# Mutating a minibinder against a GrpB family protein

The target is a GrpB family protein from Hymenobacter.

Target sequence: MHESNPHWAADFQALARVLSSALDGLKVAIAHVGSTAVPGLAAKPIIDLDLAYAPAVPWAALPAALTPLGYVHVGDQGLAGREVFKRPGGGPPHPVLDRIVHHLYACPANGAEYQRHVQFRDFLRHDEPTRRRYEALKRQLAAEARQDAKRYAALKQVRARAFVAEVLEQAQRQRGGPAPRGTGQPLTP

Starting binder sequence: QDEDEDEDEEAKEEMKKLAEEVERLQQELLKMYRQLQRNKKNGKPDPELKRKYKKLDKRYGKVEKKFRKALKEHDGDDDDYDPY

Modelled complex:
């Protein structure tokens, strides 16, 4: 766990610029999601990005645009509703993509997982008490995992998903969650 | 043993061939998709190209699934991916 780093937003923008260029001409929005997208929230220093693609974009277009950058589609990795791309070793080097540790996901723009990612991010951006609760939960899970990254990930999948569901239920009751925005754009402060 | 090393190298070569075929199909499909979009924009639909695209897309789905299965058996699952 690292304290919130204001450079994470700049890291996202650098990644998004590279990805946006590769995806030119495809109706795909690029969103900064996960804990590094929430100012003031301690997180692992890993930039999570969603590629939210419009229904008209054929699936094959995404890996075709990303493969020249060294990405490989590796499936949903056991979590339905979003697909994962990774850059395995031995592919073409890239000065930005190699420098910034990141996880790249692809979701239908009208899909439930993309909407949940954005709604959770937006709620934590605006609700400090819930942000603090999530940070405390993550620190507790890291301690229970004794700093073992795989144990932490396993605990987080079980315990944090319950927390996310609670937050999303609260956000929906308020009808106040900002609409999902796909392109880590500053238009959603 | 030598037999185990030969099997690993053979599996690695098969995975490389699958990856190359996947990439070839991806690039071909993207090229066809872009042409179909240009044809539509210019008012010159090409039903034959659309049929070829759909047929190739079905083939791509099968090959990619085979590649992903082979990749999973070789490298295993990664539980690190959590966008929350």
């Amino acid at each position: 766990m690292h304290e919130s780093n204001p450079h994470w937003a700049a890291d996202f923008q650098a990644l998004a610029r590279v990805l946006s260029s590769a995806l030119d001409g495809l109706k795909v929005a690029i969103a900064h999601v996960g804990s590094t997208a929430v100012p003031g929230l301690a997180a692992k220093p890993i930039i999570d990005l969603d590629l939210a693609y419009a229904p008209a974009v054929p699936w094959a277009a995404l890996p075709a645009a990303l493969t020249p950058l060294g990405y490989v589609h590796v499936g949903d990795q056991g979590l339905a509703g979003r697909e994962v791309f990774k850059r395995p070793g031995g592919g073409p080097p890239h000065p930005v993509l190699d420098r910034i540790v990141h996880h790249l996901y692809a979701c239908p723009a009208n899909g439930a997982e993309y909407q949940r990612h954005v709604q959770f991010r937006d709620f934590l951006r605006h609700d400090e008490p819930t942000r603090r609760r999530y940070e405390a939960l993550k620190r507790q899970l890291a301690a229970e995992a004794r700093q073992d990254a795989k144990r932490y990930a396993a605990l987080k999948q079980v315990r944090a998903r319950a927390f996310v569901a609670e937050v999303l239920e609260q956000a929906q009751r308020q009808r106040g969650g900002p609409a999902p925005r796909g392109t880590g754009q500053p238009l959603t402060p | 043993q030598d037999e185990d090393e030969d099997e690993d190298e053979e599996a690695k070569e098969e995975m490389k061939k699958l990856a190359e075929e996947v990439e070839r199909l991806q690039q071909e499909l993207l090229k066809m998709y872009r042409q179909l979009q240009r044809n539509k924009k210019n008012g010159k639909p090409d039903p034959e190209l659309k049929r070829k695209y759909k047929k190739l897309d079905k083939r791509y789905g099968k090959v990619e699934k085979k590649f992903r299965k082979a990749l999973k058996e070789h490298d295993g699952d990664d539980d690190d991916y959590d966008p929350y």

Every verdict on binding comes from a prediction of the interface, so structures and outcomes alike are computed rather than measured.

1. Does Q26H+E64L make the starting design a weaker binder? Yes, it is predicted to be weaker. Before the change, binder Q26 in helix 1 rests against target P63 and A64 and hydrogen-bonds to T67, while binder E64 in helix 2 hydrogen-bonds to target W59 and H73. The variant cannot be placed reliably. Leucine's side chain cannot make those bonds, and histidine may fit poorly, so either could be responsible. The starting design remains the incumbent, the best so far.

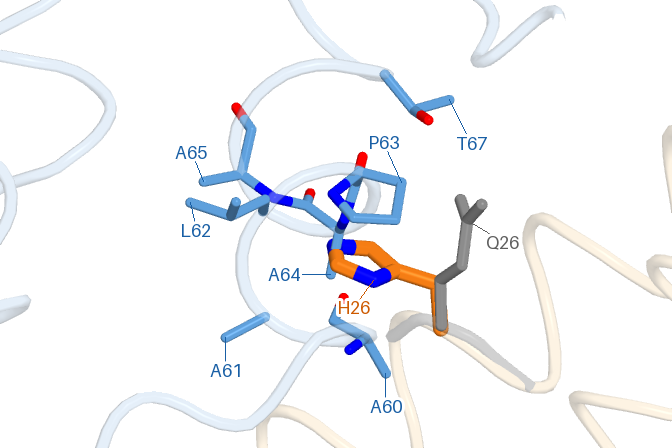
Q26H, laid onto the earlier pose near target P63, A64 and T67, with the old side chain gray, the new one orange and target residues blue. Dashes in these pictures mark polar contacts in a single prediction; some don't hold up in repeat predictions, and the text doesn't count them.

2. Is the R68F+Y84I variant a stronger binder than the incumbent? No, it is predicted to be weaker, and it is dropped. Binder R68 in helix 2 lies against target H73 and V74. Binder Y84, which ends the tail loop, nestles against target H117, F120 and V164 and hydrogen-bonds to E113. The variant has no trustworthy pose, and the effects of the two mutations cannot be separated.

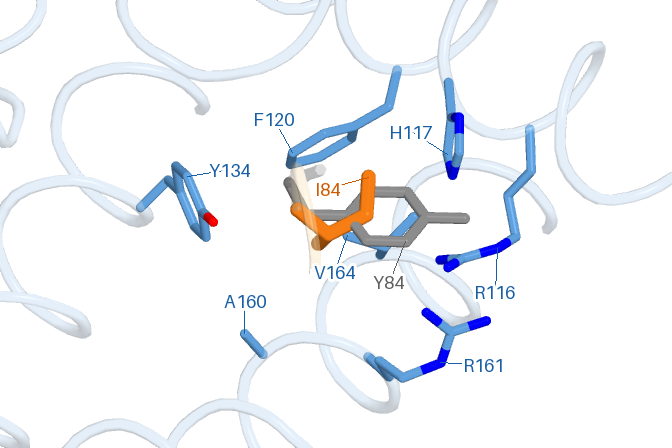
Y84I among target H117, F120, Y134 and V164.

3. Could Q26F+Y81D+P83E boost affinity for the target? No, it likely reduces predicted binding, and the incumbent stays. In the binder's tail, Y81 sits against target V84, H103 and Y105, and P83 against target Y105 and H117. The variant's placement is uncertain. Trading two rings for acids plausibly spoils that packing, though a bulky phenylalanine at binder position 26 may also contribute.

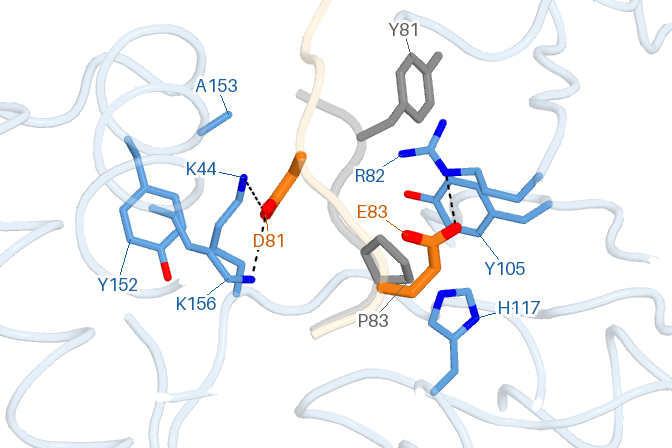
P83E and Y81D with target K44, R82, Y105 and H117.

4. Assume D79G is introduced. Is binding predicted to drop? No, it is predicted to stay about level, so the mutation is not kept. Binder D79 in the tail only grazes target A153 and Q157, and glycine makes no lasting contact. Binder Y81 gains contact with target Q77, while binder D78 loses its backbone bond to that residue. The aspartate at position 79 appears dispensable.

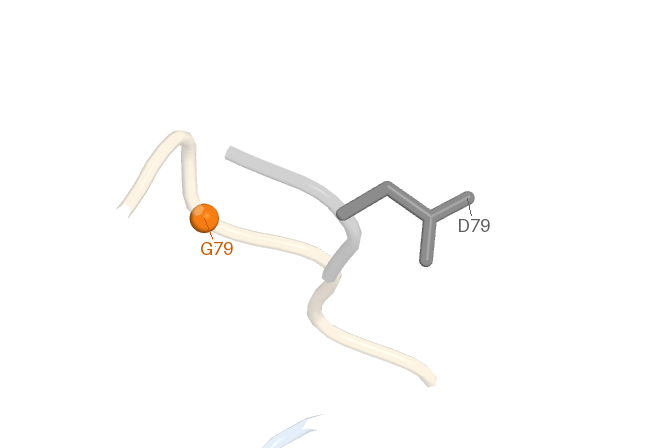
D79G, with the old binder laid onto the new pose and no target residue close enough to draw.

5. In the model, does E23Y+Q26R tighten or loosen the complex? It loosens it, and the incumbent stands. Both original helix 1 residues meet target T67, binder E23 by packing and Q26 by a hydrogen bond. No dependable pose emerges for the variant. Two larger side chains may crowd this target helix, but neither is tested alone.

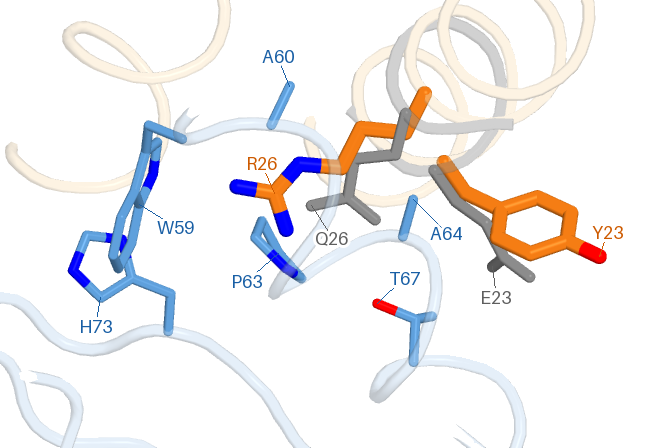
Q26R and E23Y, laid onto the earlier pose beside target P63, A64 and T67.

6. True or false: with F67R, the binder no longer binds as well as the incumbent. False; it is predicted to bind far better, and it becomes the incumbent. Binder F67 in helix 2 leans on target V72, whereas arginine hydrogen-bonds to both the backbone and the side chain of target H73. Its long reach and multiple hydrogen-bond donors seem to suit this strand. The gain comes even though binder Q26 loses its bond to target T67, and binder E64 its bond to target H73.

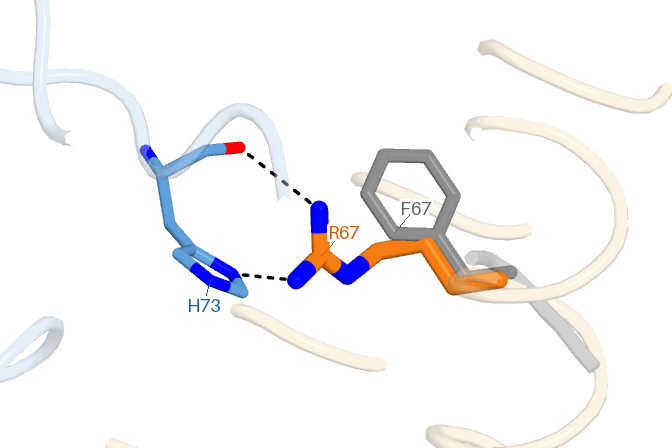
F67R beside target H73, with the old binder laid onto the new pose.

7. Does R34K+R67K weaken the binder? Yes, predicted binding is far weaker, so both arginines stay. Binder R34 in helix 1 hydrogen-bonds to the backbone of target D24, and binder R67 holds target H73. The lysine variant finds no convincing pose. Since both mutations preserve positive charge, arginine's shape and bonding probably matter at one or both sites.

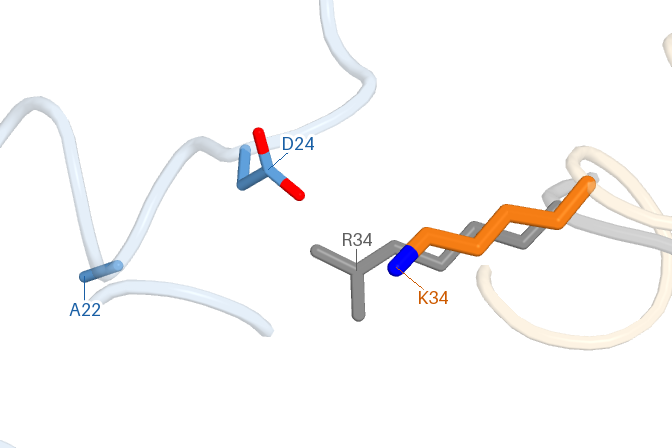
R34K near target A22 and D24.

8. Is the Y53F+R68L+D79G variant a stronger binder than the incumbent? Yes, it is predicted to be stronger, and all three mutations are carried forward. Binder R68, now salt-bridged to target E83, gives way to a leucine that settles against target H73 and V74. In helix 2, binder F53 meets target P58 more fully than tyrosine does. Binder position 79 trades its current salt bridge with target K86 for a backbone bond to Q157. Binder R67 keeps only its bond to the backbone of target H73. Better nonpolar packing is a reasonable explanation, given that D79G alone is neutral in round 4, but no single mutation can claim the gain.

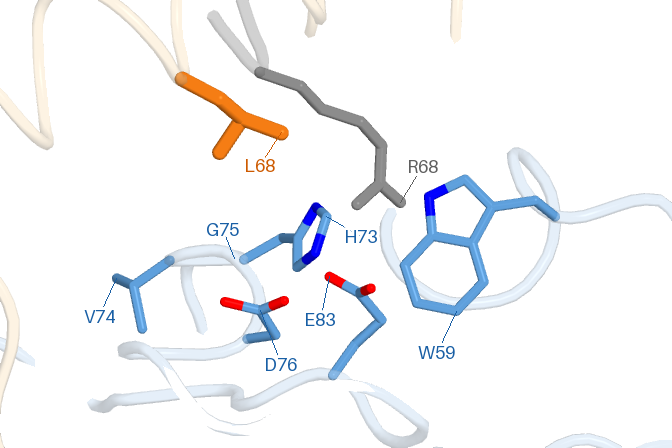
R68L with target H73, V74, G75 and E83.

9. Could R67Q+L68A strengthen the binder's hold? No, it likely reduces predicted binding by a large margin, and the incumbent is retained. Binder Q67 loses arginine's bond to the backbone of target H73 and only brushes V72. Binder A68 gives up leucine's contact with target H73 and V74 and scarcely reaches G75. Shortening both side chains appears to undo much of helix 2's grip on this strand.

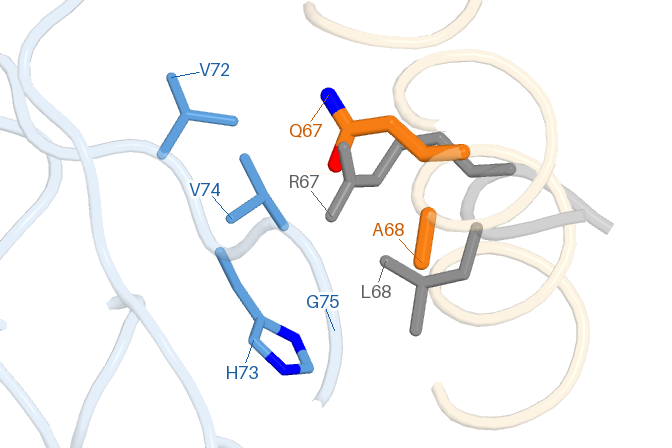
L68A and R67Q along target V72, H73, V74 and G75.

10. Suppose E23Q is introduced. Is binding predicted to fall? No, it is predicted to stay roughly level, and the incumbent keeps E23. Glutamate and glutamine both rest against target T67, which suggests that this helix 1 contact does not need a negative charge.

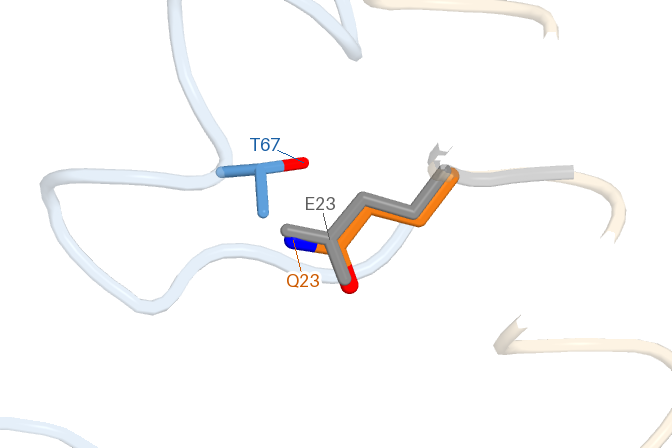
E23Q beside target T67.

11. Does R34Y+Y84I tighten or loosen the modelled complex? Neither; it is essentially unchanged, and the pair is not adopted. Binder Y34 preserves the bond to the backbone of target D24 and adds contact with L26. Binder I84 still fits against target H117, F120 and V164, though it loses contact with R161 and a backbone bond to Y134. Isoleucine thus seems tolerable here, which casts suspicion on R68F in round 2, although the surrounding designs differ.

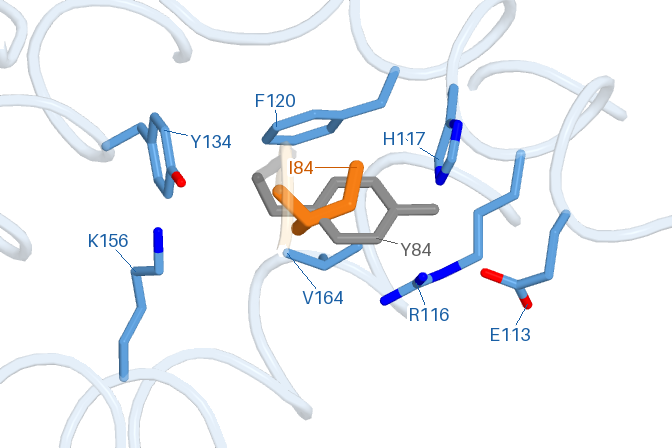
Y84I with target H117, F120, Y134, K156 and V164.

12. True or false: with D77E, the binder binds less well than the incumbent. False; it is predicted to bind about as well, and D77 stays. Either acid at this tail position lies against target Q77. The longer glutamate approaches the like charge of target D76, and binder D78 loses a salt bridge with target K86, yet neither change carries an evident cost.

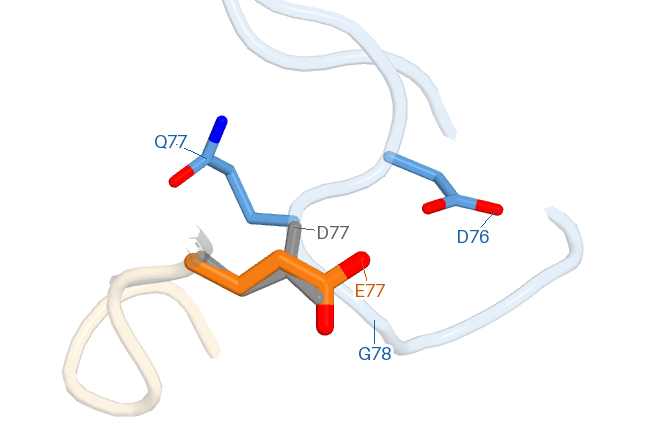
D77E near target D76, Q77 and G78.

13. Does A19L+Q26T make this a weaker binder? No, it is predicted to be a stronger one, and it becomes the incumbent. In helix 1, binder A19 has no stable contact, whereas leucine reaches target V72. Binder T26 sits against target A60 and A64, where glutamine meets P63 and A64. The added hydrophobic contact may help, as may a compact residue at position 26, where histidine, phenylalanine and arginine all appear in losing variants. The two contributions are not separated.

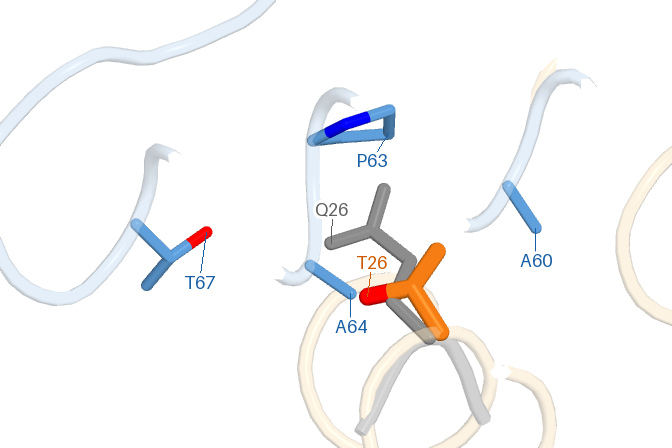
Q26T facing target A60, P63, A64 and T67.

14. Is the G79P variant a stronger binder than the incumbent? No, the two are predicted to be about equivalent, so glycine stays. Binder G79 now only skims target A153 and Q157. Proline presses against target A153 and A154 and makes a backbone bond to Q157. These added contacts bring no clear gain, and the structure does not explain why.

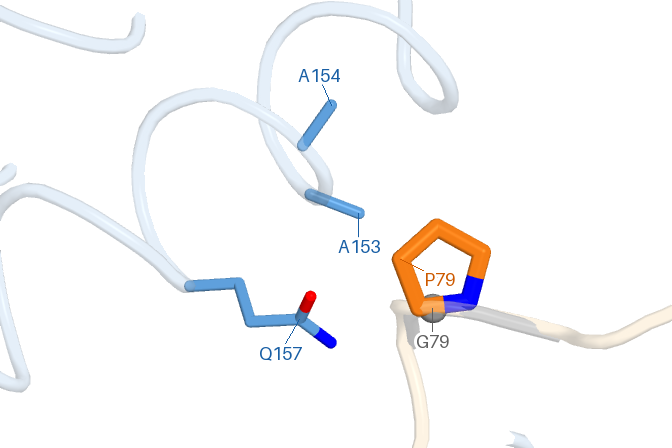
G79P with target A153, A154 and Q157.

15. Could R34Q+L71I+D82L boost affinity? No, predicted binding likely stays level, and the incumbent is unchanged. Binder Q34 loses an already faint contact with target D24. In helix 2, binder I71 barely reaches target H73, whereas leucine rests on V74. In the tail, binder L82 replaces a salt bridge to target R161 with packing against K156 and R161, keeping the backbone bond to Y105. The apparent tolerance at binder position 34 points to R67K as the likelier cause of the loss in round 7.

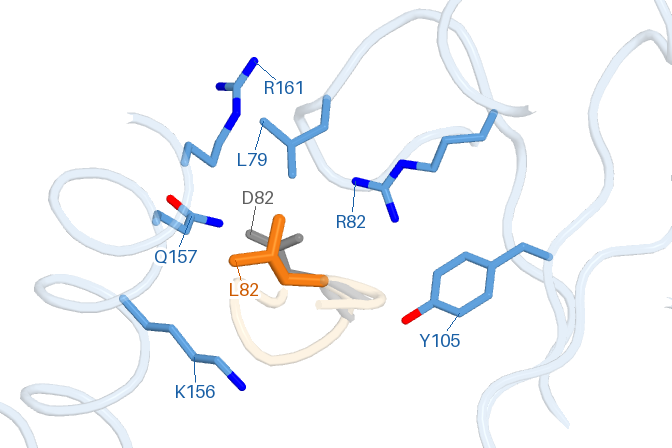
D82L among target L79, Y105, K156 and R161.

16. Assume L30V+Y81I is introduced. Is binding predicted to drop? Yes, it is predicted to drop, and the variant is set aside. Binder V30 in helix 1 touches target A61 and A64, as leucine does, but binder Q27 loses its bond to the backbone of target A64. Binder I81 keeps contact with target V84, H103 and Y105 and adds K86, but loses the backbone bond to R82. The smaller, beta-branched residues may fit these surfaces less well, though either could account for the loss.

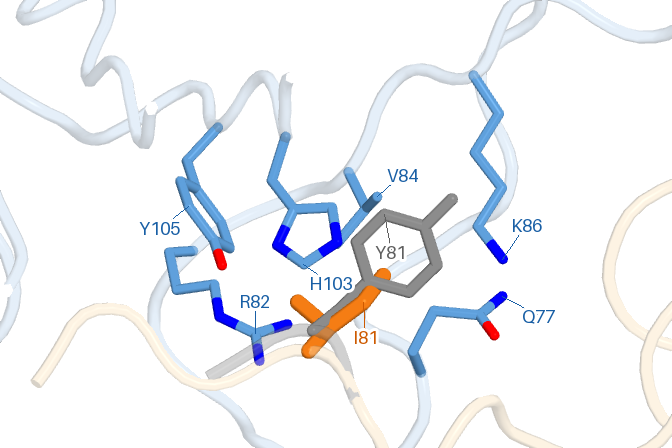
Y81I with target R82, V84, K86, H103 and Y105.

The best design overall is the incumbent from round 13, which carries A19L+Q26T+Y53F+F67R+R68L+D79G. It is predicted to bind far better than the starting design, and its interface is modelled with confidence.

Final binder sequence: QDEDEDEDEEAKEEMKKLLEEVERLTQELLKMYRQLQRNKKNGKPDPELKRKFKKLDKRYGKVEKKRLKALKEHDGDDGDYDPY

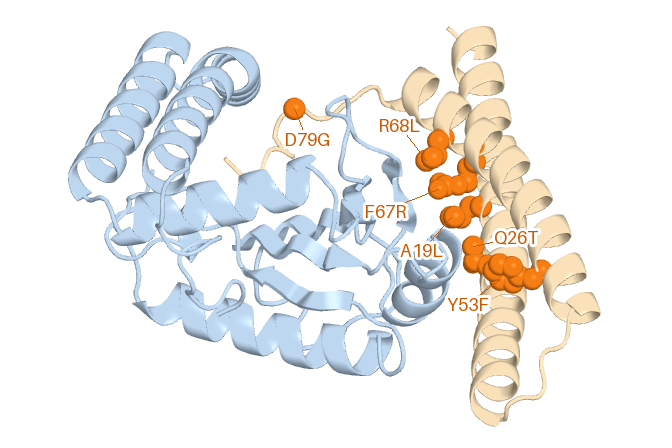
The whole final complex, with the target pale blue, the binder pale orange and the side chains that differ from the start as orange spheres.

The predictions favor a binder that engages three parts of this target. The clearest evidence concerns the target strand from V72 to V74. Arginine at binder position 67, bonded to the backbone of target H73, is the only mutation shown to give a large gain by itself. Around it, the favored design places leucines at binder positions 19 and 68 against the strand, although each arrives together with other mutations.

Along the target surface from P58 to T67, the predictions favor close, largely nonpolar packing, with a compact threonine at binder position 26, leucine at 30 and phenylalanine at 53. In the binder's tail, they favor keeping Y81 against target V84, H103 and Y105, P83 against target Y105 and H117, and a sizeable hydrophobic side chain at position 84 against target H117, F120 and V164.

Binder positions 23, 77 and 79 accept the single mutations tried, and 34, 71 and 82 tolerate change in combination. The predictions argue against lysine or glutamine at 67, alanine or phenylalanine at 68, bulky residues at 26, acids at 81 and 83, and the pairing of valine at 30 with isoleucine at 81. Each of those cautions rests on variants with more than one mutation.